A tyrosine on a loop sits at the heart of this site, offering a broad aromatic ring for a binder to gather around. It belongs to the target, a glutaredoxin family protein from Chloroflexota, and its partner here is a 94-residue minibinder.

Target sequence: MAQDHLVSGEASLTAMQVFVYSKPDCHLCDELKAELAVLQAEVDFTWVERNILEDPALYERFRYLIPVLEIPNGPLLYPPHDRGQLREALLAAQESGNTR

Starting binder sequence: SLLEELRALAREAGSSIEDLRLGVELFEAMYERNEGLSDEEVEEAIDAMMEILRAFPPDPEADDPEEAMSPEEFALRIRAVQTADAMRARRRRQ

Predicted complex (target, then binder):
Amino acid sequence: MAQDHLVSGEASLTAMQVFVYSKPDCHLCDELKAELAVLQAEVDFTWVERNILEDPALYERFRYLIPVLEIPNGPLLYPPHDRGQLREALLAAQESGNTR
Amino acid sequence: SLLEELRALAREAGSSIEDLRLGVELFEAMYERNEGLSDEEVEEAIDAMMEILRAFPPDPEADDPEEAMSPEEFALRIRAVQTADAMRARRRRQ
Repeated sequence: MAQDHLVSGEASLTAMQVFVYSKPDCHLCDELKAELAVLQAEVDFTWVERNILEDPALYERFRYLIPVLEIPNGPLLYPPHDRGQLREALLAAQESGNTR
Repeated sequence: SLLEELRALAREAGSSIEDLRLGVELFEAMYERNEGLSDEEVEEAIDAMMEILRAFPPDPEADDPEEAMSPEEFALRIRAVQTADAMRARRRRQ
């Protein structure tokens, strides 16, 4: 029988969620998402893609800057996106959210 | 002061890459010197930088950043927004 004394924290154990501001038919956006997928093997996070074409405020803010990565409690990251810099930013945000 | 220089450039900037480059360099220098800018001075600097960017608009008919502006213009715009973000973040820590 499985030990189940750790079941109570499931919702609070969810990965850090980051946001990718993008649009369809964006080569740099596809590259960023591919890098994030690789980094998920090393850092525990998920991302939500926000299509700037669907929100005029996002479009005005980001149309000339995409892809933009928003990490909770961290800086907005702009192109160029380097895997090492992405890893460092994700790890820093994860550490700020963790307490031991 | 660098703020006075940046504001003067914003009033006189045309649609030239040289003006954009100078504006970004002044803006970055303001951040790097860390002269204890007030909340008001931070917003005045950001507003001036935004006026310089508006004087050099990307192609409004282009759908993608790579089509709307040159690689140098793209890099300069990124530097400007990164610096503005950093200025506001530093202000929040005060």

All the structures and effects described here are predictions from a model, and none has been checked by experiment.

The tyrosine is the target's Tyr64, and a long binder loop surrounds it with Pro58, Pro65, Ala68 and Met69. In that same loop, the Pro60 backbone hydrogen-bonds to target Arg63, Asp64 forms a salt bridge with target Lys23, and Glu66 rests against target Leu28. The binder's fourth helix covers a neighbouring patch, the target's Leu65, Tyr78 and Pro79, using Phe74, Ile78, Val81, Gln82 and Asp85. This binder is our first working design.

Mutating Asp63 to Ser, Phe74 to Thr and Ile78 to Leu is predicted to impair binding severely. Loop residue Asp63 only grazes target Lys23, but on the fourth helix Phe74 covers target Pro79 and Ile78 lies across target Leu65 and Tyr78. The model cannot place the mutant with confidence. Losing the aromatic ring while reshaping its neighbour plausibly undermines that hydrophobic patch.

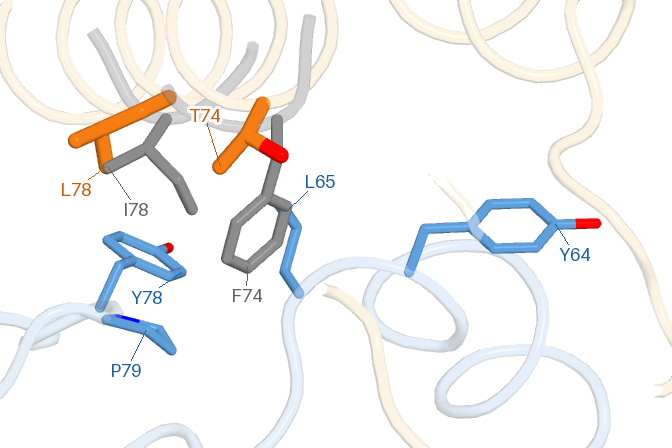
Ile78 to Leu and Phe74 to Thr, with old side chains in gray, new ones in orange, and target Tyr64, Leu65, Tyr78 and Pro79 in blue. Here and below, any dashes link polar atoms that lie close in one sampled model; a bond that most other predictions lack is treated as absent in the text.

A design with Pro58 to Val, Gln82 to Met and Asp85 to Leu comes out far behind the start in the prediction. Pro58 normally touches target Tyr64, while Gln82 and Asp85 lean on target Tyr78, the aspartate adding a hydrogen bond. No reliable complex emerges. A leucine side chain cannot make that bond, and valine restrains a loop less than proline, so either could contribute.

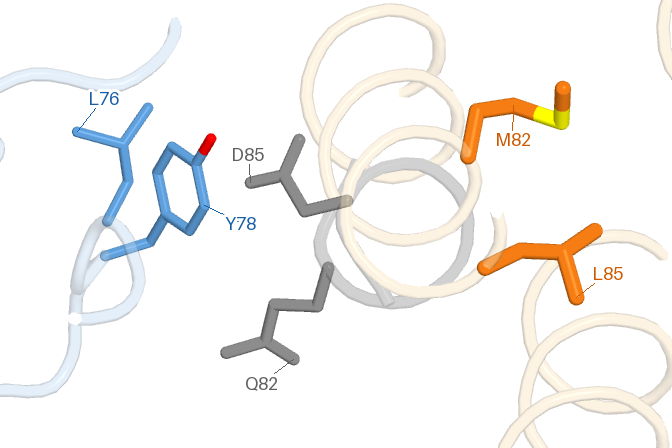
Asp85 to Leu and Gln82 to Met, overlaid on the earlier pose beside target Leu76 and Tyr78.

With Met69 to Phe and Ile78 to Tyr, the binder is much less likely to bind, by the model. Met69 lies against target Tyr64 and Ile78 against target Leu65 and Tyr78. Rigid rings may be too bulky for these places, though the mutant's position is too uncertain to show a clash.

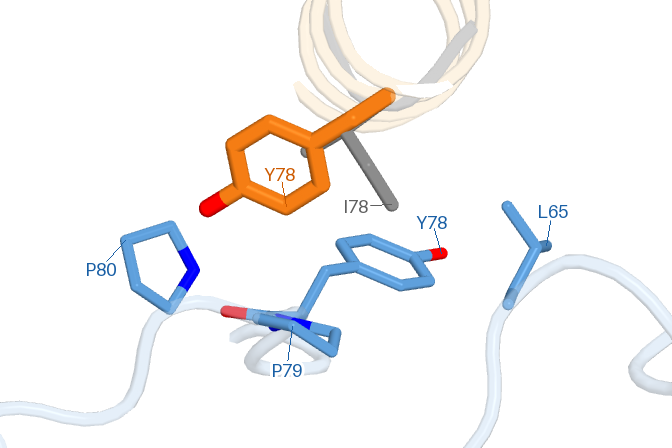
Ile78 to Tyr, overlaid on the earlier pose with target Leu65, Tyr78, Pro79 and Pro80.

Changing Asp64 to Ile and Pro65 to Met gives a design that scores far below the start. Isoleucine gives up the salt bridge to target Lys23 and finds no lasting contact in exchange. Methionine still reaches target Tyr64 but loses the proline's contact with Ile66. The loop becomes greasier yet engages less of the target.

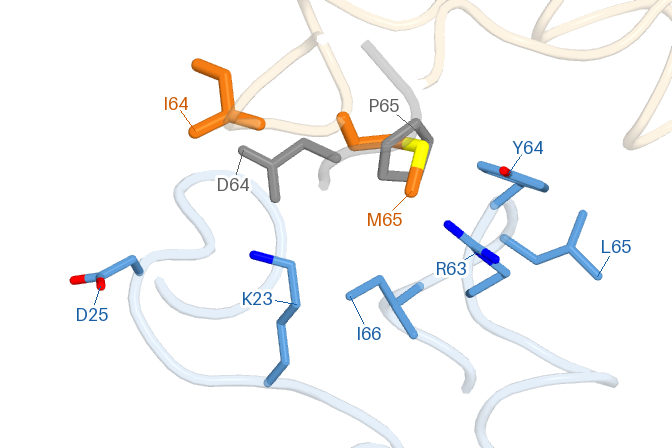
Pro65 to Met and Asp64 to Ile, near target Lys23, Asp25, Tyr64 and Ile66.

Asp64 to Glu together with Gln82 to Tyr is also predicted to impair binding greatly. Glutamate keeps the charge that pairs with target Lys23 but holds it one carbon farther out, and tyrosine puts a large ring where glutamine meets target Tyr78. Without a dependable structure, we cannot tell whether reach or bulk is the trouble.

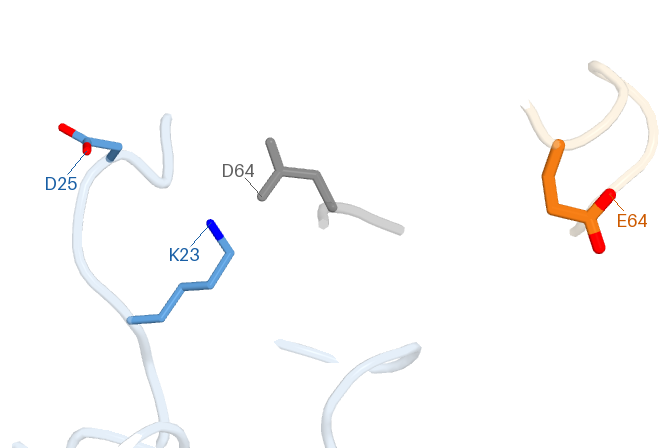
Asp64 to Glu, superimposed on the earlier pose near target Lys23 and Asp25.

The combination of Pro60 to Tyr, Ala62 to Asp and Ile78 to Val falls far behind in the prediction. In the loop, Pro60 bonds through its backbone to target Arg63, which Ala62 just brushes. The mutant has no well-defined placement. The loop mutations could disturb that backbone geometry, while valine offers less surface to target Leu65 and Tyr78.

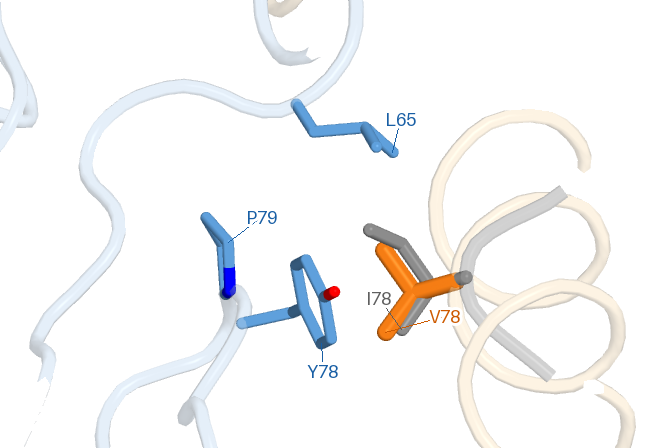
Ile78 to Val, with target Leu65, Tyr78 and Pro79.

Mutating Glu40 to Ala and Val81 to Ala is predicted to improve binding. Position 40, in the third helix, has no persistent target contact before or after. On the fourth helix, Ala81 still meets target Leu65 and Tyr78 despite being smaller. The loop's contacts also rearrange: Asp63 takes over the salt bridge to target Lys23, and binder Asp64 now sits against target Cys26 and hydrogen-bonds to the His27 backbone.

Target His27 lies in a helix, and a carboxylate is a good partner for the free backbone amides at a helix's start. Perhaps the smaller residue at 81 lets the binder settle into this arrangement, but neither mutation is tested alone. Both are carried into the new working design.

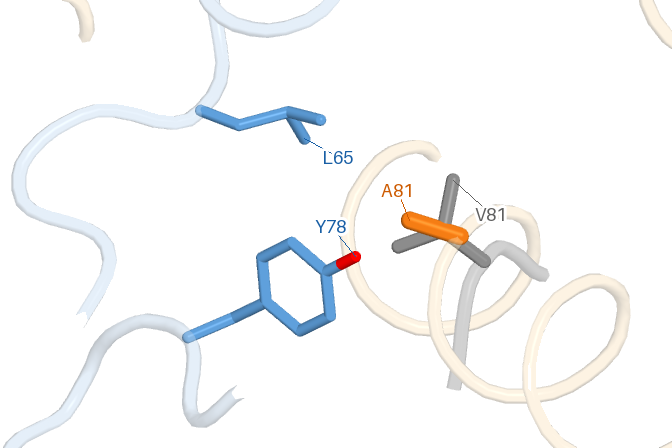
Val81 to Ala, with target Leu65 and Tyr78.

On that background, Glu66 to Gly with Asp85 to Phe scores far below the working design. Glycine removes the side chain that rests on target Leu28 and may slacken the loop, while phenylalanine cannot supply the aspartate's hydrogen bond to target Tyr78. The model finds no convincing way to dock this mutant.

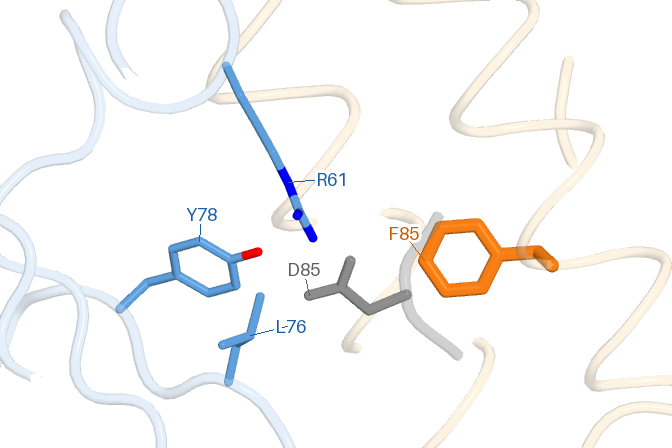
Asp85 to Phe, overlaid on the earlier pose with target Arg61, Leu76 and Tyr78.

Asp64 to His, Ala81 to Met and Asp85 to Ile leave the binder far less likely to bind, by the model. Asp64 hydrogen-bonds to target His27 and Asp85 to target Tyr78, so both halves of the interface lose a carboxylate. Methionine also needs more room than alanine beside target Leu65 and Tyr78. Any of these might explain why no trustworthy complex appears.

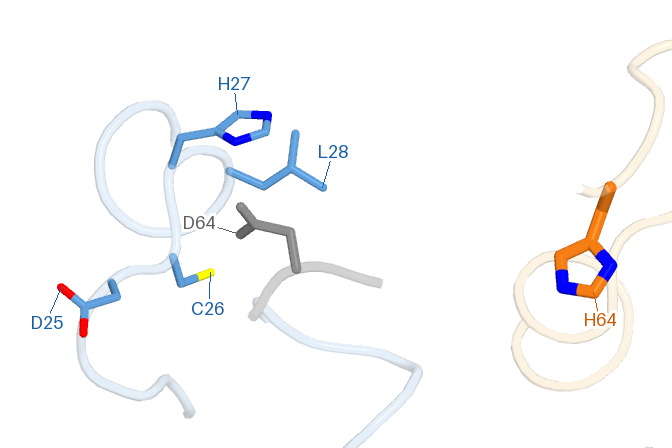
Asp64 to His, superimposed on the earlier pose beside target Asp25, Cys26, His27 and Leu28.

A design carrying Pro60 to Glu, Pro65 to Gln and Ile78 to Trp comes out a long way behind in the prediction. Pro60 makes only glancing contact at this stage, but Pro65 sits against target Tyr64 and Ile66. The mutant's orientation is unresolved. Removing the prolines probably loosens the loop, and tryptophan may overfill the space by target Leu65 and Tyr78.

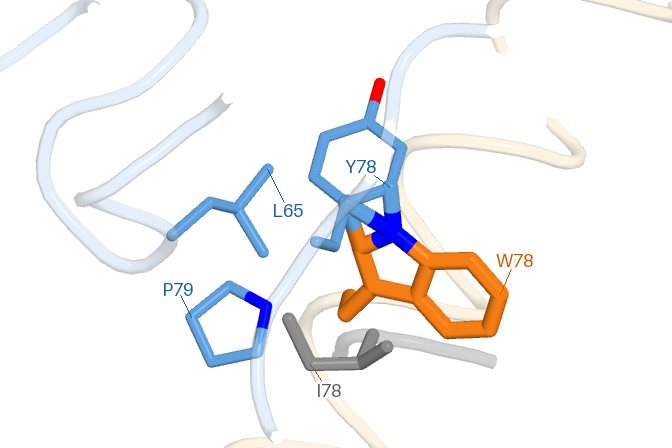
Ile78 to Trp, with target Leu65, Tyr78 and Pro79.

With Glu12 to Ala, Phe27 to Leu and Glu32 to Arg, the binder scores above the working design. Position 12 is in the first helix and the others are in the second, and none holds a steady contact with the target in either form. The contacts do not explain the gain, although an effect on the fold or the less negative overall charge is conceivable. All three mutations are kept.

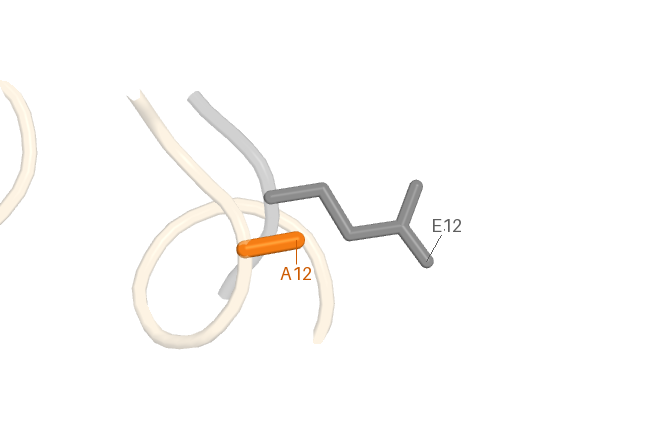
Glu12 to Ala, with no target residue near enough to be drawn.

Asp59 to Ile paired with Asp85 to Leu is predicted to impair binding sharply. Loop residue Asp59 only skims target Arg63 and Tyr64, whereas Asp85 hydrogen-bonds to target Tyr78 and, in this working design, forms a salt bridge with target Arg61. The mutant cannot be placed reliably. Suspicion falls on position 85, since every hydrophobic replacement there has accompanied a large drop, though always alongside other mutations.

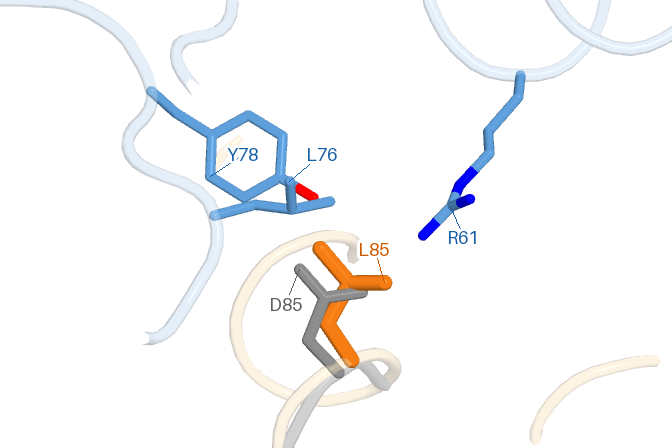
Asp85 to Leu, overlaid on the earlier pose near target Arg61, Leu76 and Tyr78.

Changing Met69 to Leu and Ala81 to Ile makes binding much less likely, by the model, and leaves the geometry of the complex in doubt. Branched leucine may not follow target Tyr64 as flexible methionine does. Isoleucine, larger even than the original valine, could crowd target Leu65 and Tyr78. Keeping these positions hydrophobic is apparently not enough.

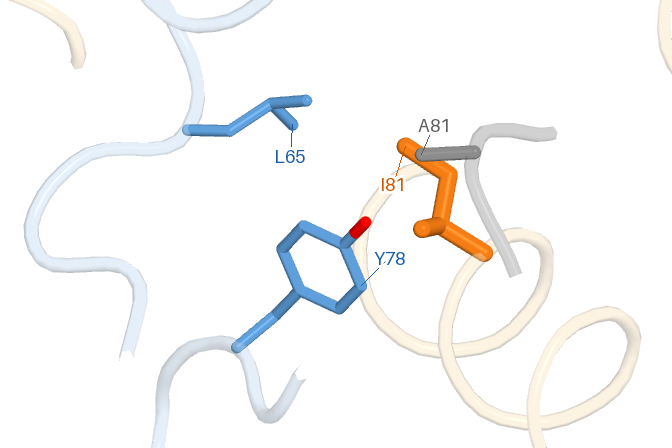
Ala81 to Ile, with target Leu65 and Tyr78.

The design with Asp39 to Ala and Phe74 to Trp comes out behind in the prediction. Position 39, on the third helix, has no stable target contact either way. Trp74 keeps the contact with target Pro79, reaches Leu28 and hydrogen-bonds to the Tyr64 backbone. Meanwhile, binder Asp63 loses its salt bridge to target Lys23, along with its close approach to the like-charged Asp25. The larger ring may win its local contacts at the expense of the loop's seating.

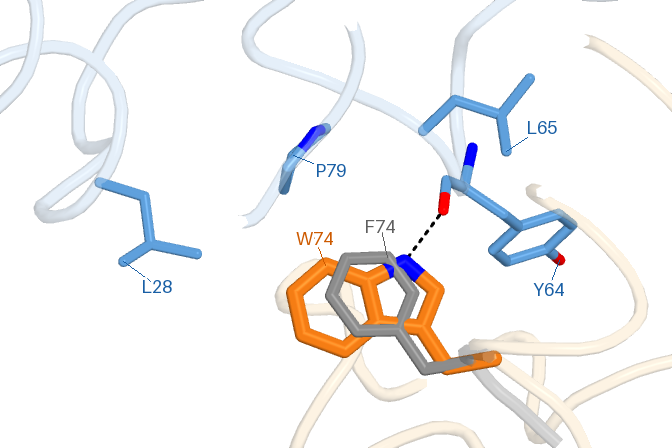
Phe74 to Trp, among target Leu28, Tyr64, Leu65 and Pro79.

Ala13 to Gly, Asp39 to Ala and Phe56 to His together make the binder more likely to bind, by the model. Positions 13 and 56 are in loops, and none of these residues, old or new, consistently touches the target, so the contacts offer no explanation. All three join the working design. Finding Asp39 to Ala in this set suggests that tryptophan was the liability in the previous design.

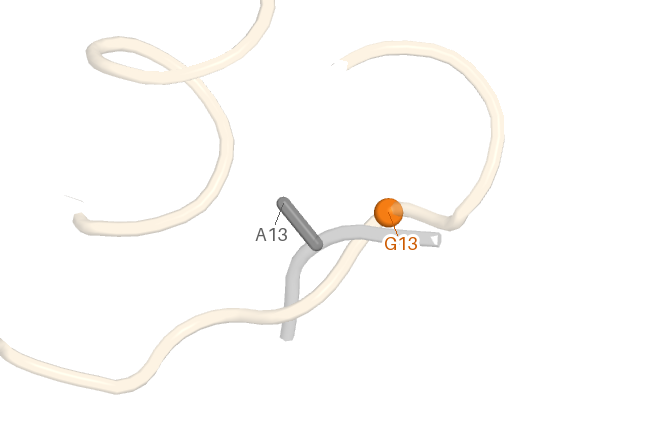
Ala13 to Gly, with no target residue within drawing range.

Mutating Pro58 to Ala, Arg77 to Lys and Ala81 to Ser puts the design far below the working design in the prediction. Pro58 flanks target Tyr64, Arg77 on the fourth helix scarcely reaches target Leu65, and Ala81 faces target Leu65 and Tyr78. With no credible complex to inspect, we can only suspect a looser loop or a hydroxyl poorly suited to that hydrophobic surface.

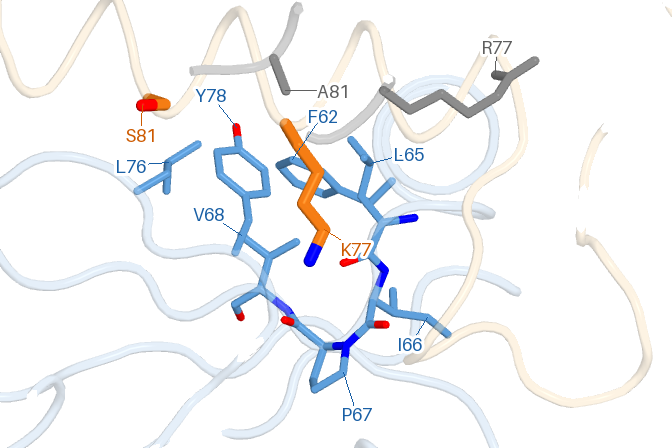
Ala81 to Ser and Arg77 to Lys, overlaid on the earlier pose with target residues including Phe62, Leu65, Leu76 and Tyr78.

Asp64 to Trp, Ile78 to Met and Gln82 to Ile are predicted to impair binding heavily. By now Asp64 hydrogen-bonds to the backbone of both target His27 and Leu28, an acceptor role that tryptophan's side chain cannot fill. The other mutations reshape the helix face against target Leu65 and Tyr78. The model settles on no clear arrangement, so their separate effects are unknown.

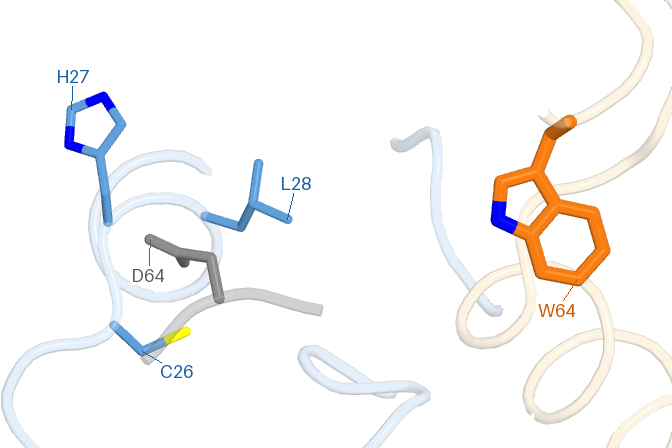
Asp64 to Trp, superimposed on the earlier pose beside target Cys26, His27 and Leu28.

A binder with Pro58 to Tyr, Asp63 to Ser and Asp64 to His scores far below the working design. Tyr58 keeps contact with target Tyr64, adds contact with Arg63 and bonds to that arginine's backbone. However, Ser63 loses the salt bridge to target Lys23, and His64 merely brushes target Cys26, without the bonds to His27 and Leu28. Binder Pro60 and Ala62 also lose their backbone bonds to target Arg63, and Ala68 leaves target Tyr64. The tyrosine's gains seem too small to offset this wider loosening.

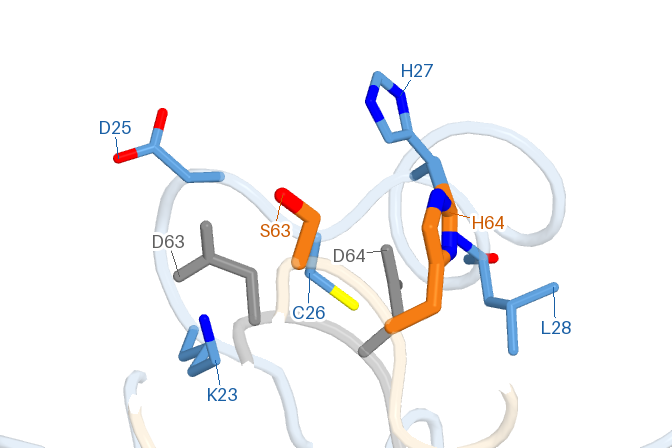
Asp64 to His and Asp63 to Ser, with target Lys23, Asp25, Cys26, His27 and Leu28.

With Ala62 to Ser, Ile78 to Ala and Ala81 to Ser, the design comes out far behind in the prediction. Ser81 still meets target Leu65 and Tyr78, but Ala78 hardly reaches them. In the loop, positions 60 and 62 lose their backbone bonds to target Arg63, and Asp63 parts from target Lys23. A hollow at 78 and a displaced loop are both plausible causes.

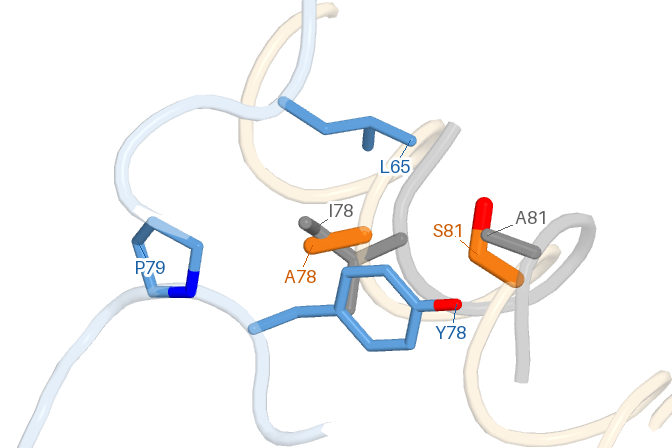
Ile78 to Ala and Ala81 to Ser, with target Leu65, Tyr78 and Pro79.

The best design overall therefore combines Glu40 to Ala and Val81 to Ala; Glu12 to Ala, Phe27 to Leu and Glu32 to Arg; and Ala13 to Gly, Asp39 to Ala and Phe56 to His. It scores far above the start, and its interface is predicted with confidence. Among the mutated residues, only Ala81 sits steadily against the target.

Final binder sequence: SLLEELRALARAGGSSIEDLRLGVELLEAMYRRNEGLSAAEVEEAIDAMMEILRAHPPDPEADDPEEAMSPEEFALRIRAAQTADAMRARRRRQ

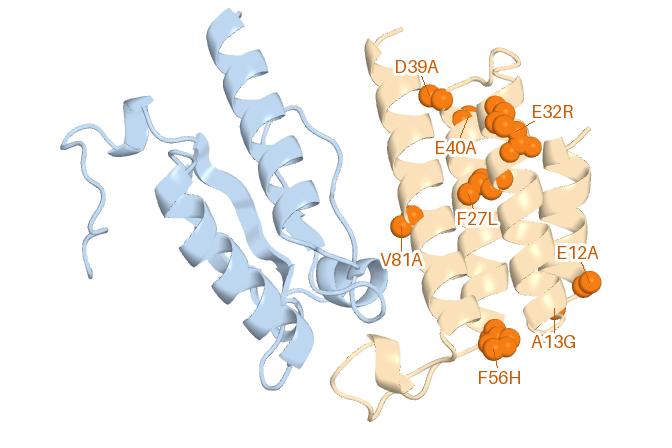
The whole final complex, with the target in pale blue, the binder in pale orange and the side chains that differ from the start as orange spheres.

For this target, the predictions favor a proline-rich loop that cups target Tyr64 with Pro58, Pro65, Ala68 and Met69, and presents the backbone of positions 60 and 62 to target Arg63. They favor short acidic side chains in that loop, Asp63 for target Lys23 and Asp64 for the backbone of target His27 and Leu28. On the helix, the preferred set is phenylalanine at 74 over target Pro79, isoleucine at 78 and a small nonpolar residue at 81 against target Leu65 and Tyr78, and polar Gln82 and Asp85 alongside that tyrosine, the aspartate supplying a hydrogen bond.

Because the mutations come in groups, these individual preferences remain inferences. The designs that fall behind in the prediction include those that swap the interface aspartates for hydrophobic residues, remove loop prolines, alter the shape at 69, 74 or 78, or put bulk or a hydroxyl at 81. What the predictions favor is keeping this close fit and its polar anchors intact, while leaving room for change away from the interface.